Mutating a minibinder against a bacterial alpha/beta hydrolase

The target is a bacterial alpha/beta hydrolase fold-3 domain-containing protein.

Target sequence: MTVHPQVKALLERVARSPLPPYHTVPAFVARRIYHDTRAALAPKAPEMETRLMICAGIAVRVYRPSSDVLPALVYFHGGGWTIGDLDTHDVLCRQLAAGARCAVFSVDYRLAPENPFPAAVEDAVAATRYILSNPGPLKVDACRIAVGGDSAGANLAAVAALELRKHGLAYQLLIYPATDQRCEFDSHSRNGEGYLLTKQGIEFFRAGYLPKRKDWTDWRASPLLAADHRGVAPAYVLTAGFDPLLDEGRAYADKLSGAGVEVEYREYADMIHGFILFGGVLDTANAAVAECCVRLRAAFQKIEA

Starting binder: MRRRRRRYRRKERRLERLEREIEEIARELVDAFFNDDDEEEVERLLRKYRRKLREFERLRQEILEMR

Structure prediction before any mutation:
């Protein structure tokens, strides 16, 4: 199996890149590089009404395709709990809100290394709980609230779904989730070099987020390792074939399925980690977002019906 | 005490300005990457980046030592 031709072209450009690797620079530089490279690779964004608000003391950007009472997706951006922000995932949030016809609540959770674990988890859970508890003022349908995210953000979504399993979450959208901080699956070695996200990059992010080694097996860092997955919201889990996180994403889908949770799993076999953001240069990225929207709409209609 | 606090805050403002300068250089490096700018221009930006980052680290350390 080889990467998609469009991915090959991107990786050839990355191989010639003068940009310093994230682990070699201060966090604020890594954040700037990530921001600007993702902006350059993003597709054209739908126009969308947005506003900034505070949920449980946490800043949230809300995307609304209409003024109706809508289903909602509480969204956590990727970036190794260390980089990324509301702006780096703005285009993706617009695509999801428009395509799934839902409100999107993009959460500005605290970042490492300034705020190591469990800061981001606390923010993700608190923001989600707030939205679940205030559907009327937020013009959200109380029965149709989902969580989602990509990479580190999908990790936070999975943890929020476990923490809040009795609060009536409708769905989990888990885009190439990090689920096991031990980093022991074969895909870490198999796909650890040459596919954008590297083993060294993962180690860098983990060092900032989880400076205490004992926390690597804490289920709020590694949701794969929770003792009980029964009763969590139905999930769509998507993975990329050339991704260090491939195996732990598949393992999480299997764990949920084995616990009786309704799960759909899709591997994009010729894609790399991060690909969902690259719709400006990868056609498959836009197709994958469209598939996420189909899954979200189906989940929300199931409850409505 | 008052003089020390004023000197400390001036260094903090300087650090903030330097941080913004480094961010702009990082932005220019990303632009150069996507525009396939020539090797000479990229090396010029990298030299400027390295110089400013050294200044930043020195100033950050000075501020830490004043705490």
């Amino acid at each position: 199996m080889t990467v998609h031709p469009q991915v090959k072209a991107l990786l050839e450009r990355v191989a010639r890149s003068p940009l310093p690797p994230y682990h070699t620079v201060p966090a604020f530089v890594a954040r700037r590089i990530y921001h600007d490279t993702r902006a350059a690779l993003a597709p054209k964004a739908p126009e969308m009404e947005t506003r900034l608000m505070i949920c449980a003391g946490i800043a949230v950007r809300v995307y609304r395709p209409s003024s109706d009472v809508l289903p909602a997706l509480v969204y956590f951006h990727g970036g190794g709990w260390t980089i990324g922000d509301l702006d780096t995932h703005d285009v993706l949030c617009r695509q999801l809100a428009a395509g799934a016809r839902c409100a999107v609540f993009s959460v500005d959770y605290r970042l490492a290394p300034e705020n190591p674990f469990p800061a981001a988890v606390e923010d993700a859970v608190a923001a989600t709980r707030y939205i679940l508890s205030n559907p009327g003022p937020l013009k959200v349908d109380a029965c149709r609230i989902a969580v989602g995210g990509d990479s580190a953000g999908a990790n936070l979504a999975a943890v929020a779904a476990l923490e809040l399993r009795k609060h009536g979450l409708a769905y989990q959208l888990l885009i190439y989730p990090a689920t096991d901080q031990r980093c022991e699956f074969d895909s870490h070695s198999r796909n650890g070099e040459g596919y954008l996200l590297t083993k060294q990059g993962i180690e860098f992010f983990r060092a900032g987020y989880l400076p205490k080694r004992k926390d690597w097996t804490d289920w709020r860092a590694s949701p794969l390792l929770a003792a009980d997955h029964r009763g969590v919201a139905p999930a769509y889990v998507l993975t990329a074939g050339f991704d260090p996180l491939l195996d732990e994403g598949r393992a999480y889908a299997d764990k949920l399925s084995g616990a009786g949770v309704e799960v759909e799993y899709r591997e994009y076999a010729d894609m790399i980690h991060g690909f969902i953001l690259f719709g400006g240069v990868l056609d498959t990225a836009n197709a994958a977002v469209a598939e996420c929207c189909v899954r979200l709409r189906a989940a929300f209609q199931k409850i409505e019906a | 005490m008052r003089r020390r606090r004023r000197r400390y805050r001036r260094k903090e403002r300087r650090l903030e300005r330097l941080e913004r300068e480094i961010e702009e250089i990082a932005r220019e490096l990303v632009d150069a990457f996507f525009n396939d700018d020539d090797e000479e221009e990229v090396e010029r930006l990298l030299r400027k980046y390295r110089r400013k980052l050294r200044e930043f680290e020195r100033l950050r350390q000075e501020i830490l030592e004043m705490r």

All structures here are computed, and every effect on binding is a prediction drawn from them rather than a measurement.

With F33Y in the binder's first helix, the prediction is weaker binding than the starting design. F33 lies against the target's R13 and its S17, P18 and L19 loop. Tyrosine hydrogen-bonds to the backbone of R13 but lets go of L19, while the neighboring binder residue F34 gains a backbone hydrogen bond to R13 and loses the target's L41. The polar gains apparently do not repay the lost leucine contacts, and the starting design remains the reference.

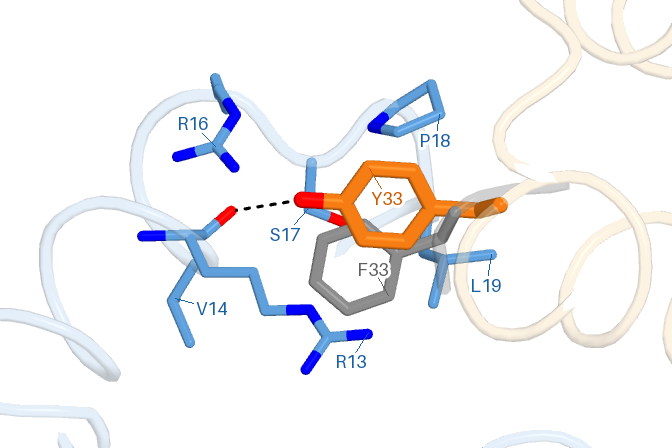
F33Y beside target R13 and the S17 to L19 loop, with the old side chain gray, the new one orange and target residues blue. The close-ups each come from a single predicted structure, whose polar contacts are dashed; the text counts only contacts that most of the models share.

For F34I, predicted affinity is essentially flat. The phenylalanine reaches the target's R13, T37, A40 and L41, whereas isoleucine packs only against A40 and makes a backbone hydrogen bond to R13. Binder R27 also settles against target R32. These gains may offset the smaller footprint, and F34 stays.

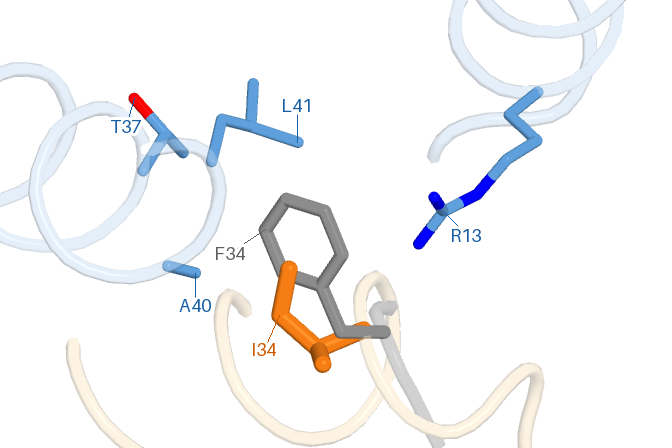
F34I with target R13, T37, A40 and L41.

E23G/V30I/F34L appears to leave predicted affinity far lower. The variant has no reliable docked structure, so there are no new contacts to read. In the reference, E23 rests on target F28, and V30 sits among target L19, I33, D36 and T37. Glycine could destabilize the first helix and isoleucine could crowd the V30 site, but neither can be separated from the change at 34.

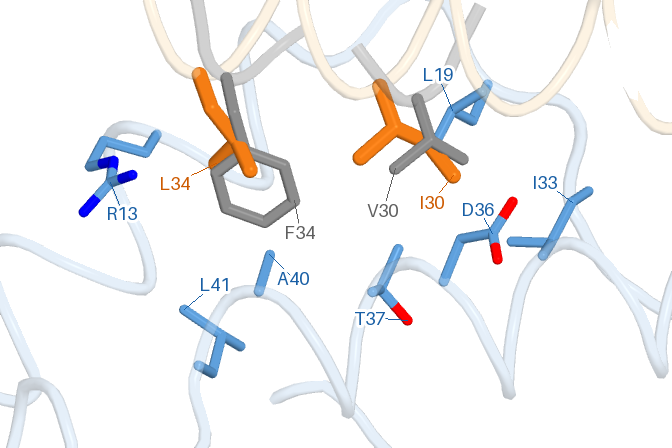
V30I and F34L among target R13, L19, I33, D36, T37, A40 and L41.

The complex bearing R27T/E43N is predicted to be tighter, and this variant becomes the reference. R27 only grazes the target's R32 and D36, while the short threonine packs against that aspartate and hydrogen-bonds to it. Position 43, in the second helix, makes no lasting target contact as either residue. T27 is the likelier source of the gain, though it is not tested alone.

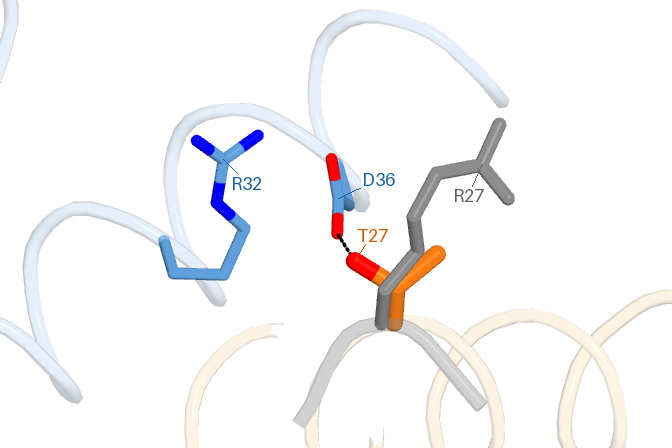
R27T with target R32 and D36.

E19Y makes a much weaker binder in the model. E19, in the first helix, lies against target F28, and with tyrosine no convincing complex emerges. An aromatic partner for F28 sounds reasonable, but there may be no room for a ring here. E19 is kept.

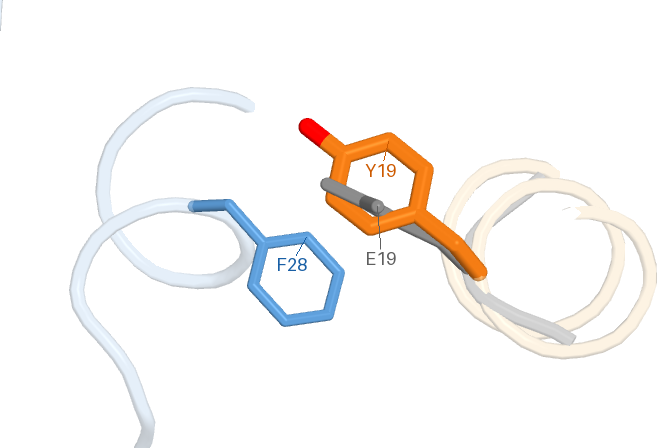
E19Y beside target F28.

If L46M/F56N is introduced into the second helix, predicted binding falls sharply. Methionine packs against target P18, which L46 scarcely reaches, and asparagine still touches target F28, so no contact simply disappears. A small polar amide is probably a poor replacement for a ring against F28, although the methionine may share the responsibility. Neither is kept.

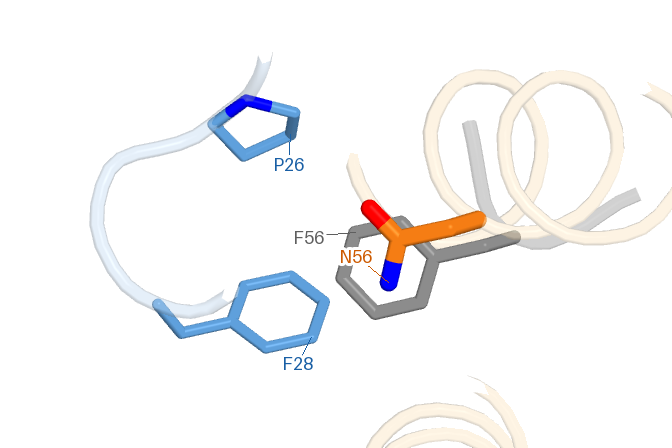
F56N with target P26 and F28.

For A26I, the affinity prediction is up by a wide margin. Alanine in the first helix only brushes the target's R32 and I33. Isoleucine packs against both and against V29, three residues on one target helix. The branched hydrocarbon seems to fill a gap between the helices, covering two nonpolar side chains and perhaps the aliphatic stem of the arginine. This is the new reference.

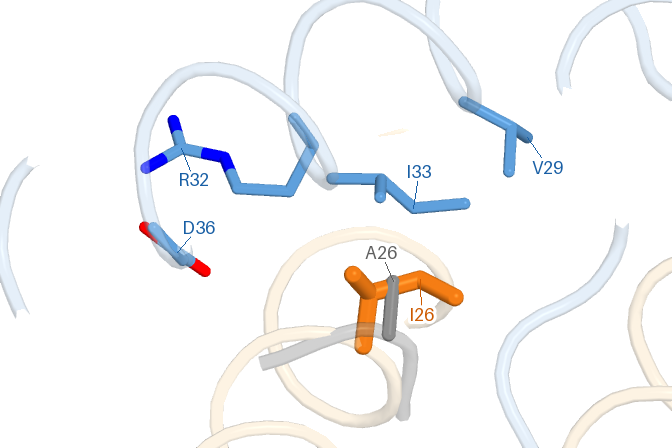
A26I with target V29, R32, I33 and D36.

It would seem that F34W/L46Q/F56Y leaves predicted affinity about where it was. Tryptophan reaches the target's L10 and V14 but gives up T37 and the backbone hydrogen bond to R13. Glutamine hydrogen-bonds to the backbone of target P18, and tyrosine keeps the contact with target F28. Elsewhere, binder F33 picks up target R16, and binder D36 loses its salt bridge to target R13. Gains and losses may cancel, and the reference stands.

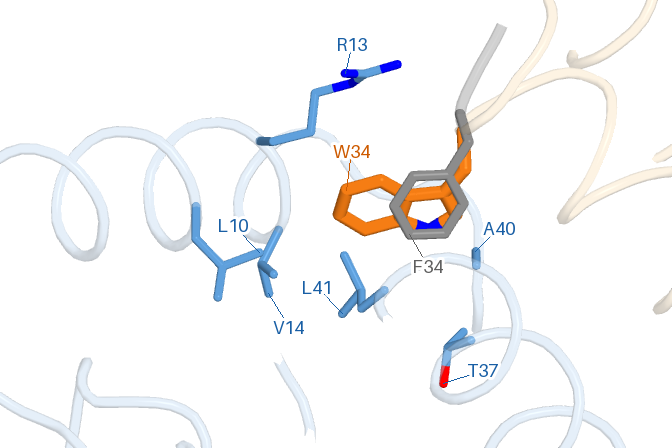
F34W among target L10, R13, V14, T37, A40 and L41.

The complex with L53I is predicted to be about as tight as the reference. From the second helix, both isomers pack against P26 in a target loop, which suggests that this contact is indifferent to where the side chain branches. L53 stays.

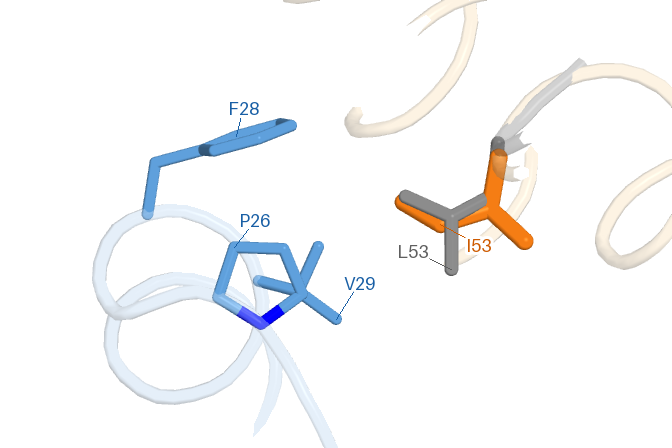
L53I near target P26, F28 and V29.

E23W/T27I leaves the binder far weaker by prediction, with no trustworthy binding mode. In the reference, E23 packs against target F28 and R32 and forms a salt bridge with the latter, while T27 hydrogen-bonds to target D36. The new side chains can make neither polar interaction, and both are bulkier. Either mutation could account for the drop, and both are discarded.

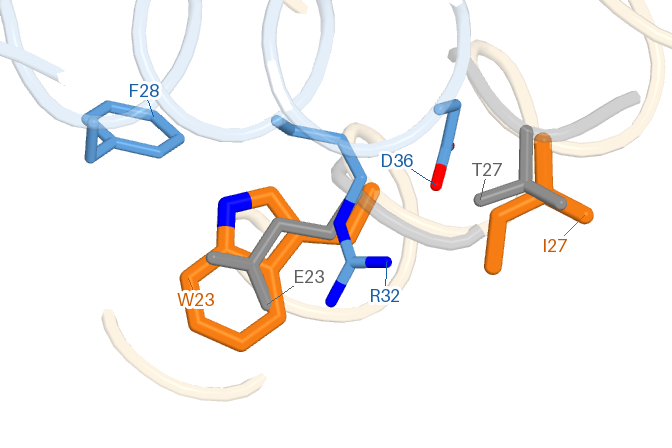
E23W and T27I with target F28, R32 and D36.

With E19S, the model expects little change in binding. Serine still touches target F28, so the glutamate's charge and length look dispensable. Set beside E19Y, this suggests that the position tolerates a smaller residue much better than a bulky ring. The reference keeps E19.

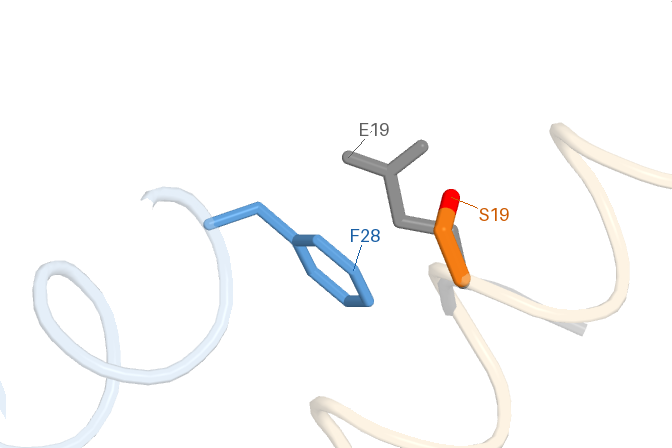
E19S beside target F28.

For V42A/L46F/F56W, all in the second helix, predicted affinity is up, and the variant becomes the reference. Alanine retains the contact with target P18, and F46 now packs on that proline too. W56 spans target P26 and F28, where phenylalanine reached only F28. Binder F33 gains target R16 and binder E39 forms a salt bridge with it, while binder F34 loses target T37 and binder D36 loses its bridge to target R13. Aromatic faces pack well on proline, a plausible reason for the gain, but no single mutation can claim it.

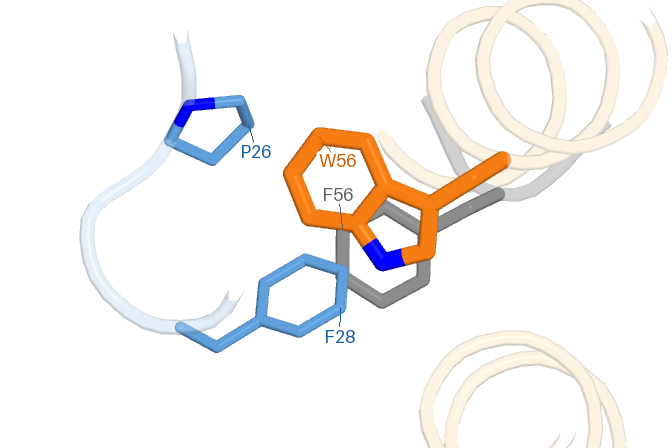
F56W with target P26 and F28.

R4G appears to leave predicted affinity unchanged. Neither residue makes steady contact with the target from this position near the start of the first helix, which probably explains the indifference. The mutation is not carried forward.

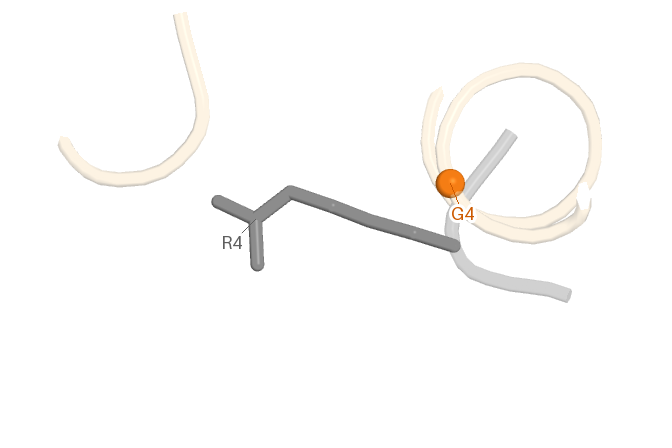
R4G, with no target residue close enough to draw.

The complex bearing the reversion I26A is predicted to be far looser. Alanine loses target V29 and only skims target R32, I33 and D36. Binder L29 also comes off target P18, and new contacts from binder F34 to target L19 and T37 do not compensate. Position 26 has now been changed alone in both directions, with matching large effects, so the case for keeping I26 is strong.

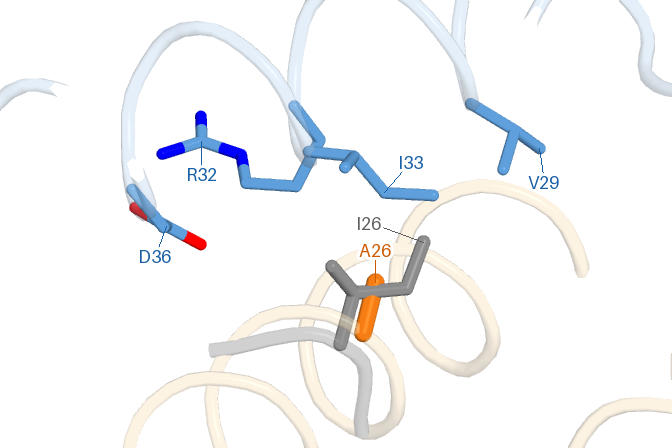
I26A with target V29, R32, I33 and D36.

I26R/E39Q gives a much weaker predicted binder, which the model cannot place with confidence. Arginine would put a long, charged side chain against target V29 and I33 and next to the like-charged R32. Glutamine also removes the charge behind the salt bridge to target R16. Given the sensitivity of position 26, I suspect the arginine, but the pair does not prove it. The reference is unchanged.

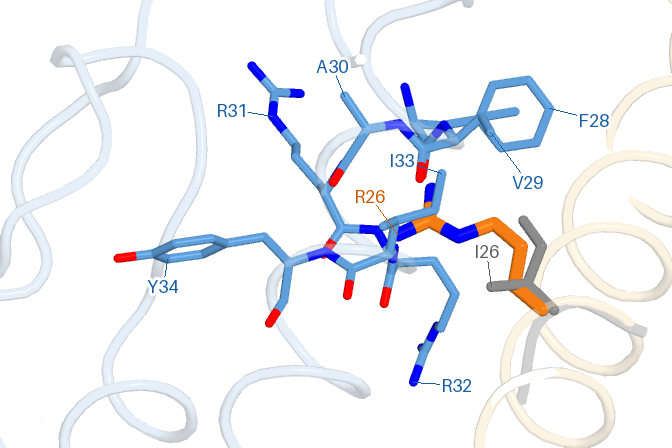
I26R laid onto the earlier design's pose, beside target residues F28 through Y34.

If V30R is introduced, the predicted result is a large loss of binding. Valine packs against the target's L19, D36 and T37. Arginine keeps only D36, hydrogen-bonding to its backbone without forming a salt bridge. The binder's E39 also loses target R16, and its F46 loses target P18. A long, charged residue in this compact site probably disturbs the neighboring packing, and V30 stays.

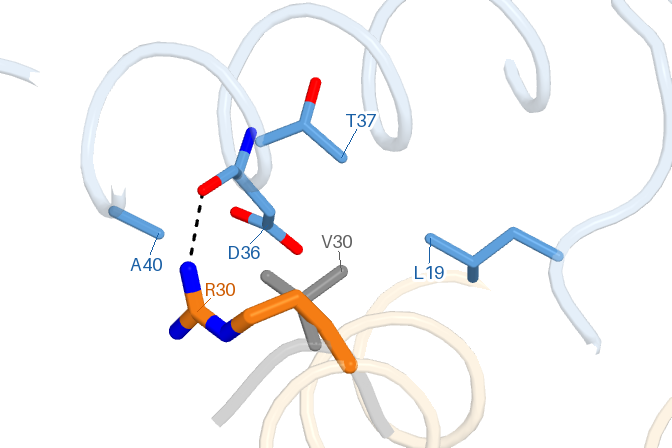
V30R with target L19, D36, T37 and A40.

The best design overall carries A26I/R27T/V42A/E43N/L46F/F56W. It has a confidently modeled interface and is predicted to bind far better than the start.

Final binder: MRRRRRRYRRKERRLERLEREIEEIITELVDAFFNDDDEEEANRLFRKYRRKLREWERLRQEILEMR

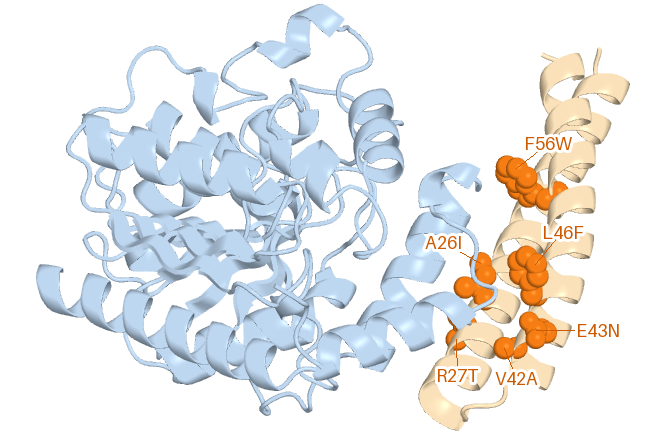
The final complex, with the target pale blue, the binder pale orange and side chains that differ from the start as orange spheres.

What the predictions favor against this target is close nonpolar packing with a few polar anchors. The clearest preference is for a branched hydrophobic residue at binder 26, where isoleucine covers target V29, R32 and I33. Valine at 30 suits the site by target L19 and T37, and phenylalanine is preferred to tyrosine at 33, beside target R13 and P18. Position 34, facing target A40 and L41, is more forgiving among the hydrophobic residues tried. On the second helix, the favored combination puts aromatic rings at 46 and 56, against target P18 and against P26 and F28, with leucine or isoleucine at 53.

The favored polar arrangement has threonine at 27 hydrogen-bonding to target D36, glutamate at 23 beside target R32, and binder D37 and E39 pairing with target R13 and R16, though none of these is tested alone. The predictions argue against alanine at 26, arginine at 30 and tyrosine at 19. On evidence from combined mutations only, they also discourage arginine at 26, asparagine at 56 and replacing the polar pair at 23 and 27 with bulky hydrophobic residues.